Designing a minibinder against homoisocitrate dehydrogenase

The target is a bacterial homoisocitrate dehydrogenase, or possibly one domain of it. Its binding site is a largely hydrophobic helical surface edged by loops.

Target sequence: MPGANLGTRFAVFEAVHGSAPDIAGKGIANPIAVIRSAALLLEHVGHGAAGARIERAVIKTLQAGVGLTGDIGGTGTTATITDQIIKNLGA

Starting binder: GEEVYIRRADLKQLLRIFRPVWDDGDLEEVVALLDEVIDEASADSADPDEVNLDRFVEALSEKSEVYGFSDSFILLKEVIELIAKALRQ

Structures are modeled, and every verdict on binding is a prediction drawn from those models, not a measurement. Each mutant carries swaps in the binder and is compared with the parent, the best design so far.

1. Do Ser70 to His, Ser72 to Ile and Leu82 to Asp disrupt association? Prediction: yes, severely. The mutant has no reliable modeled placement. In the parent, Leu82 of helix 4 nestles among target Ile35, Ile54, Ile85, Ile86 and Leu89. Burying a charge there is probably costly, though the other swaps may contribute.

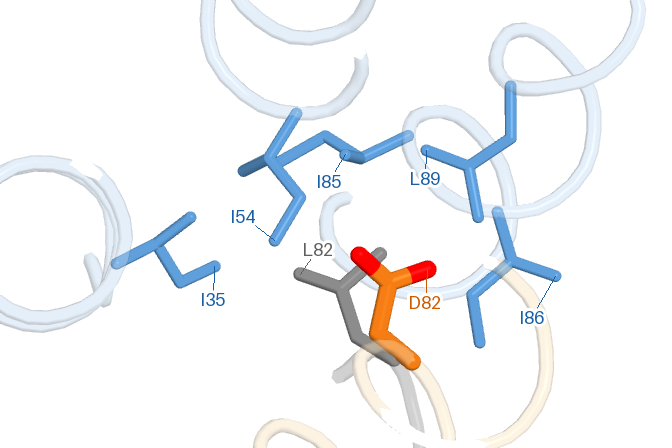
Leu82 to Asp, overlaid on the parent's pose, near target Ile35, Ile54, Ile85, Ile86 and Leu89, with the old side chain gray, the new orange and the target blue. These views use one predicted model apiece and draw its polar contacts as dashes; the text counts only contacts that most of the models share.

2. Would a mutant with Ile17 to Leu, Asp71 to Glu and Glu78 to Arg outcompete the parent? Prediction: yes, plausibly. Arg78 trades contacts with target Ala79 and Thr82 for a salt bridge to target Asp83. Leu17, in helix 1, keeps target Ser37 and Ala38 but leaves Val34 and Leu41, while Glu71 makes no lasting contact. Charge pairing may help, but no swap is isolated. This mutant becomes the parent.

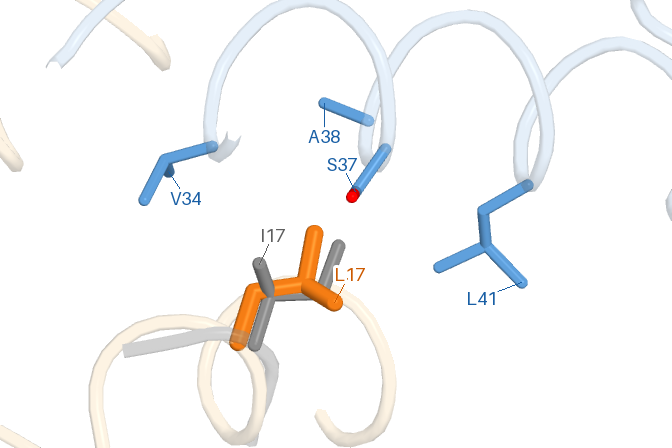
Ile17 to Leu, with target Val34, Ser37, Ala38 and Leu41.

3. Could Leu14 to Asn, Glu71 to Asp and Leu82 to Met cost the binder some grip? Prediction: yes, it loosens greatly. Polar Asn14 loses target Ala38, and Met82 loses target Leu89. Asp71 reaches target Gly27, but thinner hydrophobic packing on both helices probably outweighs that.

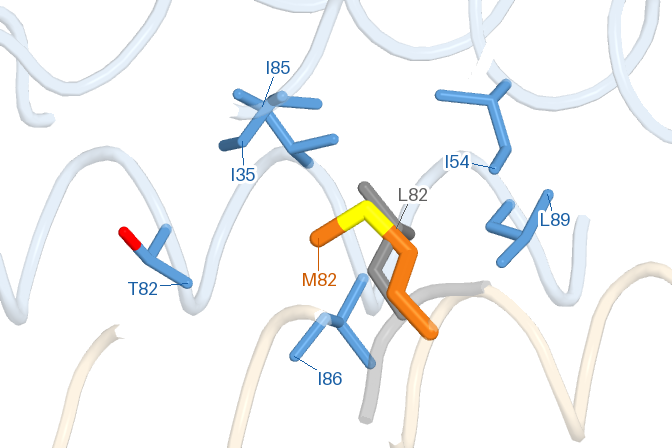
Leu82 to Met, with target Ile35, Ile54, Ile85, Ile86 and Leu89.

4. What do Leu17 to Tyr, Glu29 to Leu and Leu75 to Phe do to binding? Prediction: they leave it about unchanged. Tyr17 adds target Leu41, Leu29 adds target Leu6, and Phe75 extends from target Pro31 to Val34, Ile35 and Thr78. Binder Leu82 loses target Ile35 as the pose moves, so gains and losses may cancel.

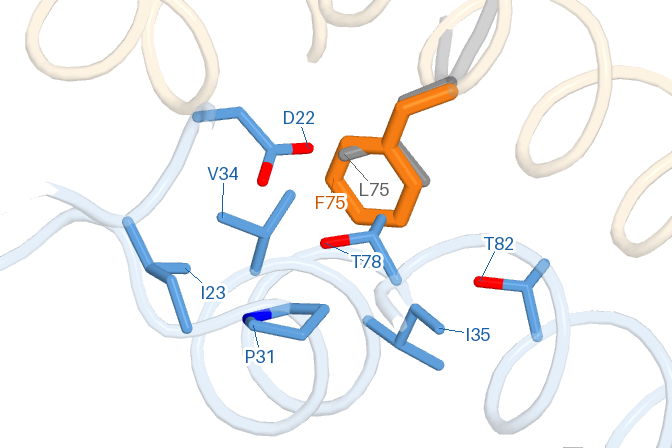
Leu75 to Phe, with target Pro31, Val34, Ile35 and Thr78.

5. Do Phe18 to His, Glu29 to Ala and Leu75 to Ile improve binding? Prediction: no, they make it worse. His18 only grazes target Val34, which Phe18 rested against, and a more polar ring may suit it poorly. Ala29 also loses target Arg9, and Ile75 moves from target Pro31 to Thr78.

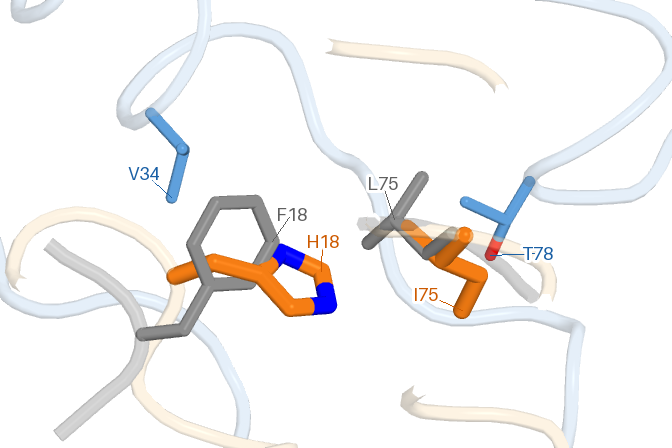
Leu75 to Ile and Phe18 to His, with target Val34 and Thr78 and the parent overlaid on the new pose.

6. Is binding increased, decreased or unchanged by Tyr67 to Met? Prediction: essentially unchanged. This binder loop residue only brushes target Leu6 as tyrosine and makes no lasting contact as methionine, so there seems little to lose.

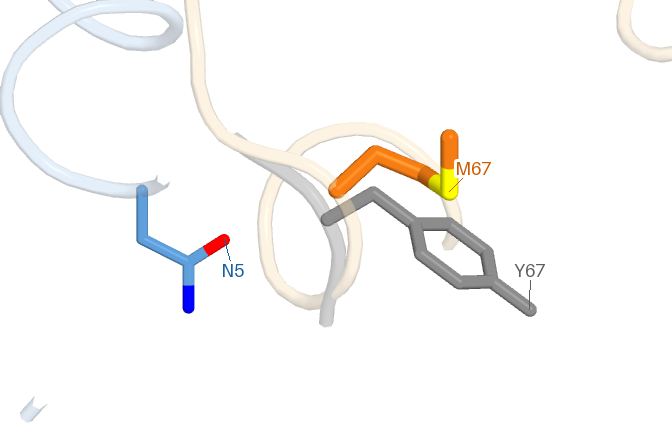
Tyr67 to Met, with target Asn5 and the parent overlaid on the new pose.

7. Does Val21 to Tyr disrupt association? Prediction: no, it promotes it. In helix 1, valine touches only target Ile28, whereas tyrosine spans Ile28 and Val34. The larger ring probably covers this hydrophobic patch better, although binder Leu82 slips off target Ile35. This mutant becomes the parent.

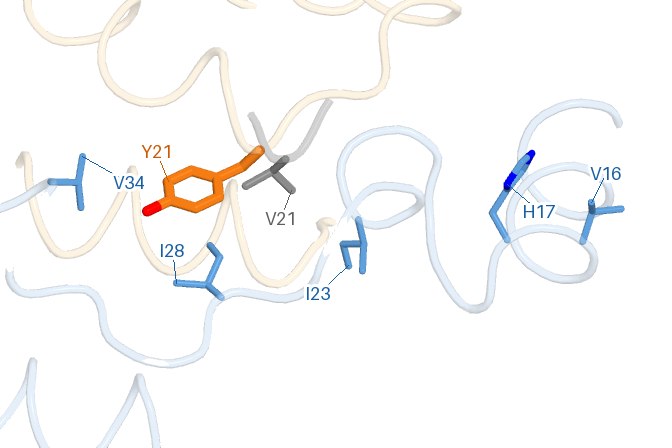
Val21 to Tyr, with target Ile23, Ile28 and Val34.

8. Would the Phe73 to Leu mutant outcompete the parent? Prediction: plausibly not; they look evenly matched. Although this position lies in helix 4, neither side chain steadily touches the target.

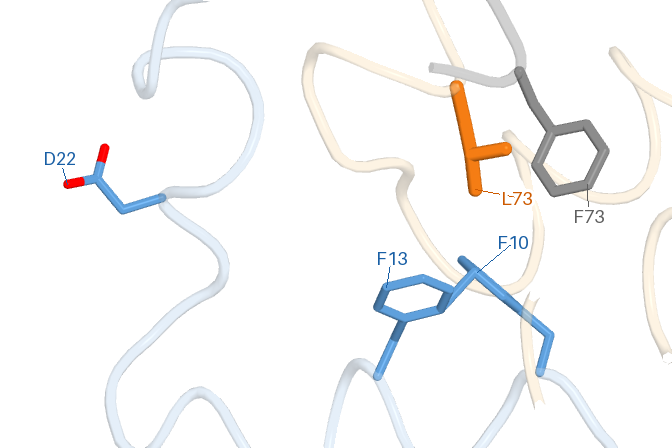
Phe73 to Leu, with target Phe10, Phe13 and Asp22.

9. Could Phe18 to His, Asp26 to Glu and Leu82 to Val cost the binder some grip? Prediction: yes, it loosens. The shorter Val82 misses target Leu89, and binder Tyr21 and Leu75 lose target Ile28 and Thr78, respectively. His18 still meets target Val34, and position 26 stays out of contact. An underfilled pocket is one possible cause.

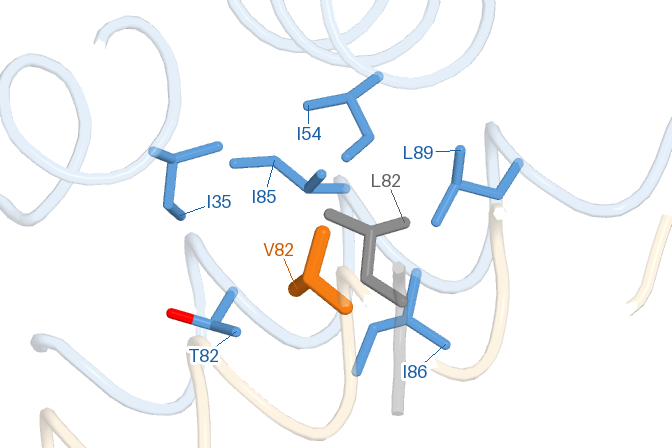
Leu82 to Val, with target Ile54, Ile85, Ile86 and Leu89.

10. What do Ser70 to Phe, Ser72 to Arg and Leu82 to Tyr do to binding? Prediction: they impair it badly. Tyr82 gains target Ile35 and a hydrogen bond to the backbone of target Thr82, but loses Ile54. Position 70 leaves target Ile23, position 72 loses its faint contacts, and binder Tyr21 leaves target Ile28. The added bulk may unseat the binder.

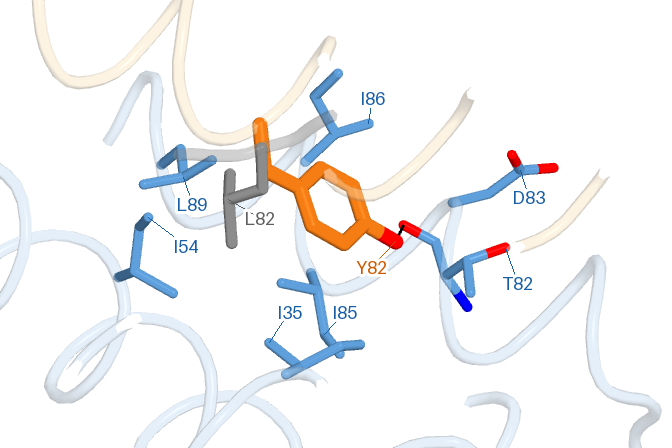
Leu82 to Tyr, with target Ile35, Ile54, Thr82, Ile85, Ile86 and Leu89.

11. Does Tyr67 to Ile improve binding? Prediction: no, it is roughly neutral. Only a glancing contact with target Phe10 disappears, again suggesting that this loop position contributes little.

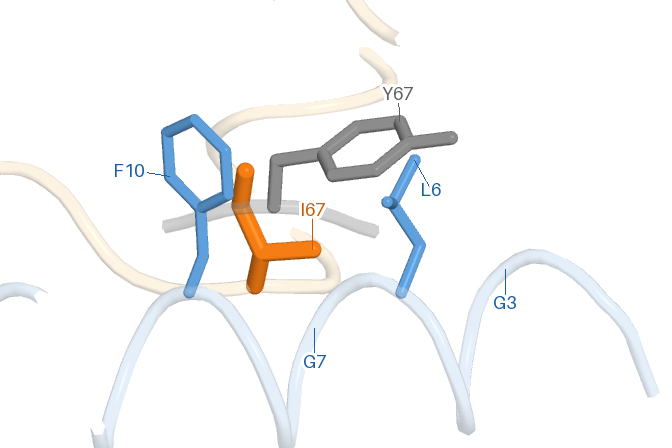
Tyr67 to Ile, with target Leu6, Gly7 and Phe10.

12. Is binding increased, decreased or unchanged by Leu14 to Phe, Leu17 to Tyr and Ile83 to Tyr? Prediction: sharply decreased. Phe14 adds target Val34, Tyr83 extends from target Leu42 to Ala38 and Leu41, and Tyr17 loses Ala38. Binder Gln13, Val79 and Gln89 all lose interactions. Since mutant 4 tolerates Tyr17, the other rings, or all three together, may crowd the surface around target Ala38.

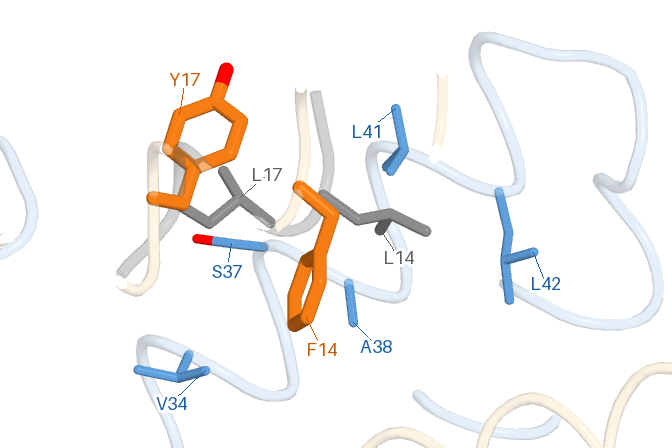
Leu17 to Tyr and Leu14 to Phe, with target Val34, Ser37, Ala38 and Leu41.

13. Do Phe18 to His, Phe73 to Tyr and Gln89 to Asn disrupt association? Prediction: yes, severely. At the binder's tail, Asn89 loses the packing and backbone hydrogen bond that Gln89 makes with target Arg53. His18 keeps target Val34, Tyr73 stays out of contact, and binder Tyr21 leaves target Ile28. The freed tail and the more polar ring at 18 may share the blame.

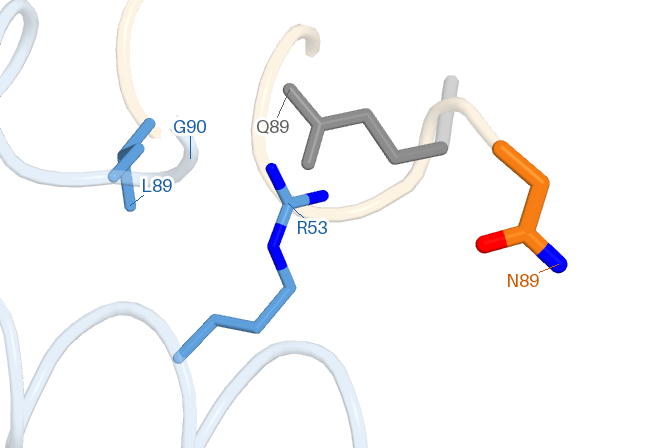
Gln89 to Asn, with target Arg53, Leu89 and Gly90.

14. Would the Lys85 to Trp mutant outcompete the parent? Prediction: no, plausibly it would lose. Near the end of helix 4, tryptophan keeps lysine's contact with target Leu89 and adds Ile86. The contacts do not explain the decline.

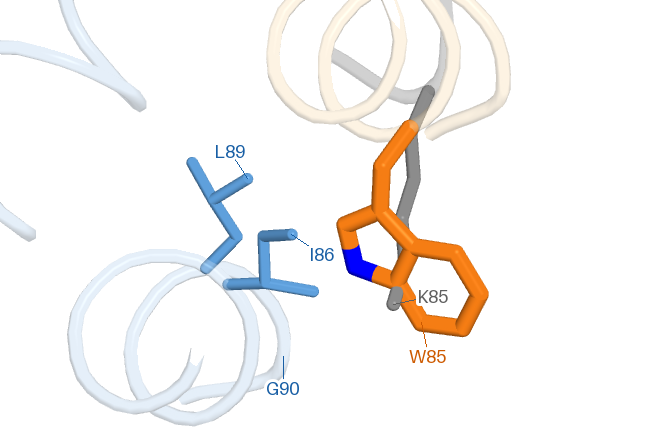
Lys85 to Trp, with target Ile86, Leu89 and Gly90.

15. Could Glu29 to Phe, Leu75 to Ile and Arg78 to His cost the binder some grip? Prediction: no, it stays much as before. His78 gives up the salt bridge and lies against target Thr78, Ala79 and Thr82. Ile75 trades target Ile28, Pro31 and Thr78 for Ala29. Compensation may come from Phe29 meeting target Arg9 and Phe10, and from binder Glu71 hydrogen bonding to the backbone of target Lys26 and Gly27.

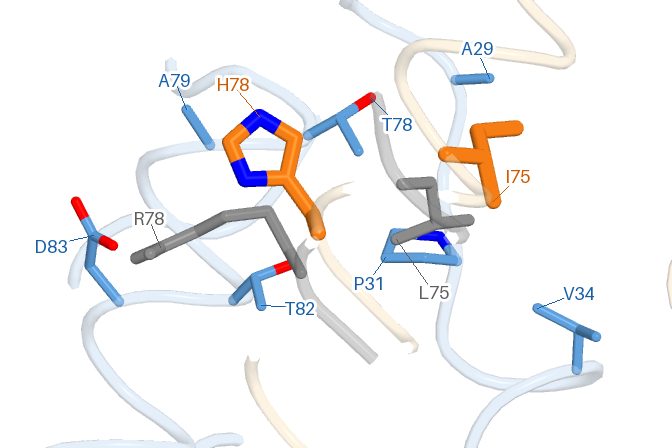
Leu75 to Ile and Arg78 to His, with target Ala29, Pro31, Thr78, Thr82 and Asp83.

16. What does Tyr21 to Phe do to binding? Prediction: it leaves it about unchanged. The ring keeps target Ile28 but loses Val34, while binder Glu29 gains a salt bridge to target Arg9. The hydroxyl appears dispensable, though that new bridge could mask a loss.

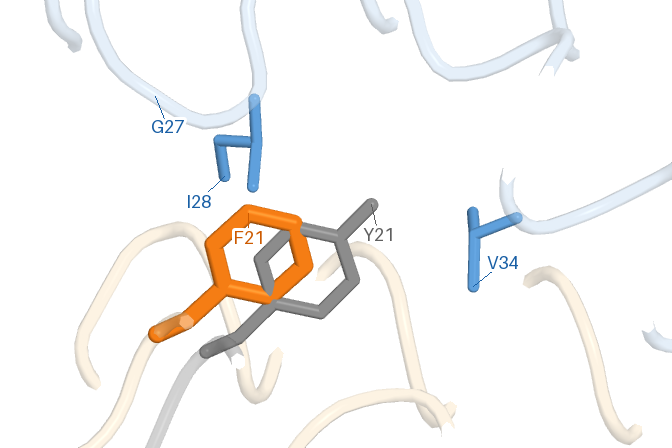
Tyr21 to Phe, with target Gly27, Ile28 and Val34.

17. Does Leu82 to Phe improve binding? Prediction: no, it makes it worse. Both side chains touch target Ile54, Ile85, Ile86 and Leu89, so the contacts alone give no explanation. The pocket may simply fit leucine's branched shape better than a flat ring.

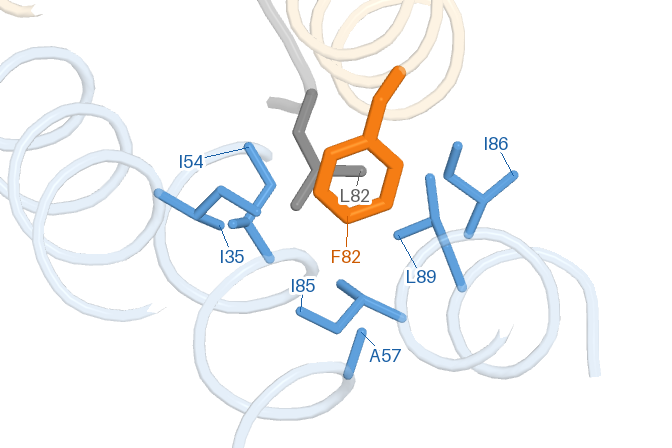
Leu82 to Phe, with target Ile54, Ile85, Ile86 and Leu89.

The best design is mutant 7, carrying Ile17 to Leu, Val21 to Tyr, Asp71 to Glu and Glu78 to Arg. It is predicted to bind better than the start, with a confidently modeled interface.

Final binder: GEEVYIRRADLKQLLRLFRPYWDDGDLEEVVALLDEVIDEASADSADPDEVNLDRFVEALSEKSEVYGFSESFILLKRVIELIAKALRQ

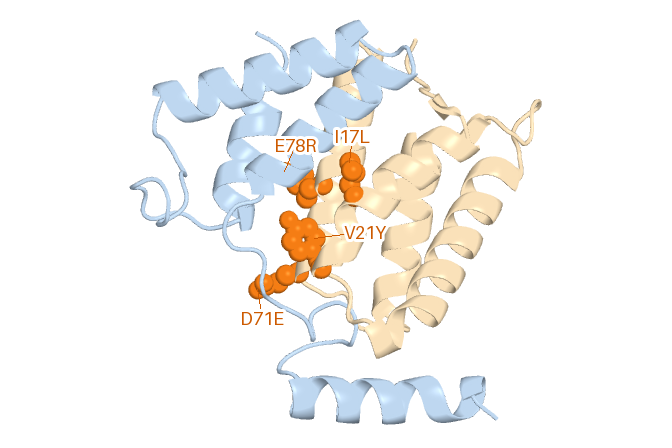
The final complex, with the target pale blue, the binder pale orange and side chains that differ from the start as orange spheres.

The predictions favor hydrophobic side chains of matching size on binder helices 1 and 4. They favor Leu82 in the pocket of target Ile54, Ile85, Ile86 and Leu89: every mutant replacing it fares worse, though only phenylalanine is tried alone. They also favor an aromatic ring at binder position 21, against target Ile28.

With less certainty, because these swaps come in groups, they favor keeping binder Leu14 on target Ala38 and Leu41, Phe18 on Val34, Ile83 on Leu42 and Gln89 on Arg53. Binder Arg78 complements target Asp83 but seems replaceable, and binder positions 67 and 73 tolerate the single swaps tried. The models discourage Trp85, polar replacements at 14 and 18, and several large rings crowded around target Ala38.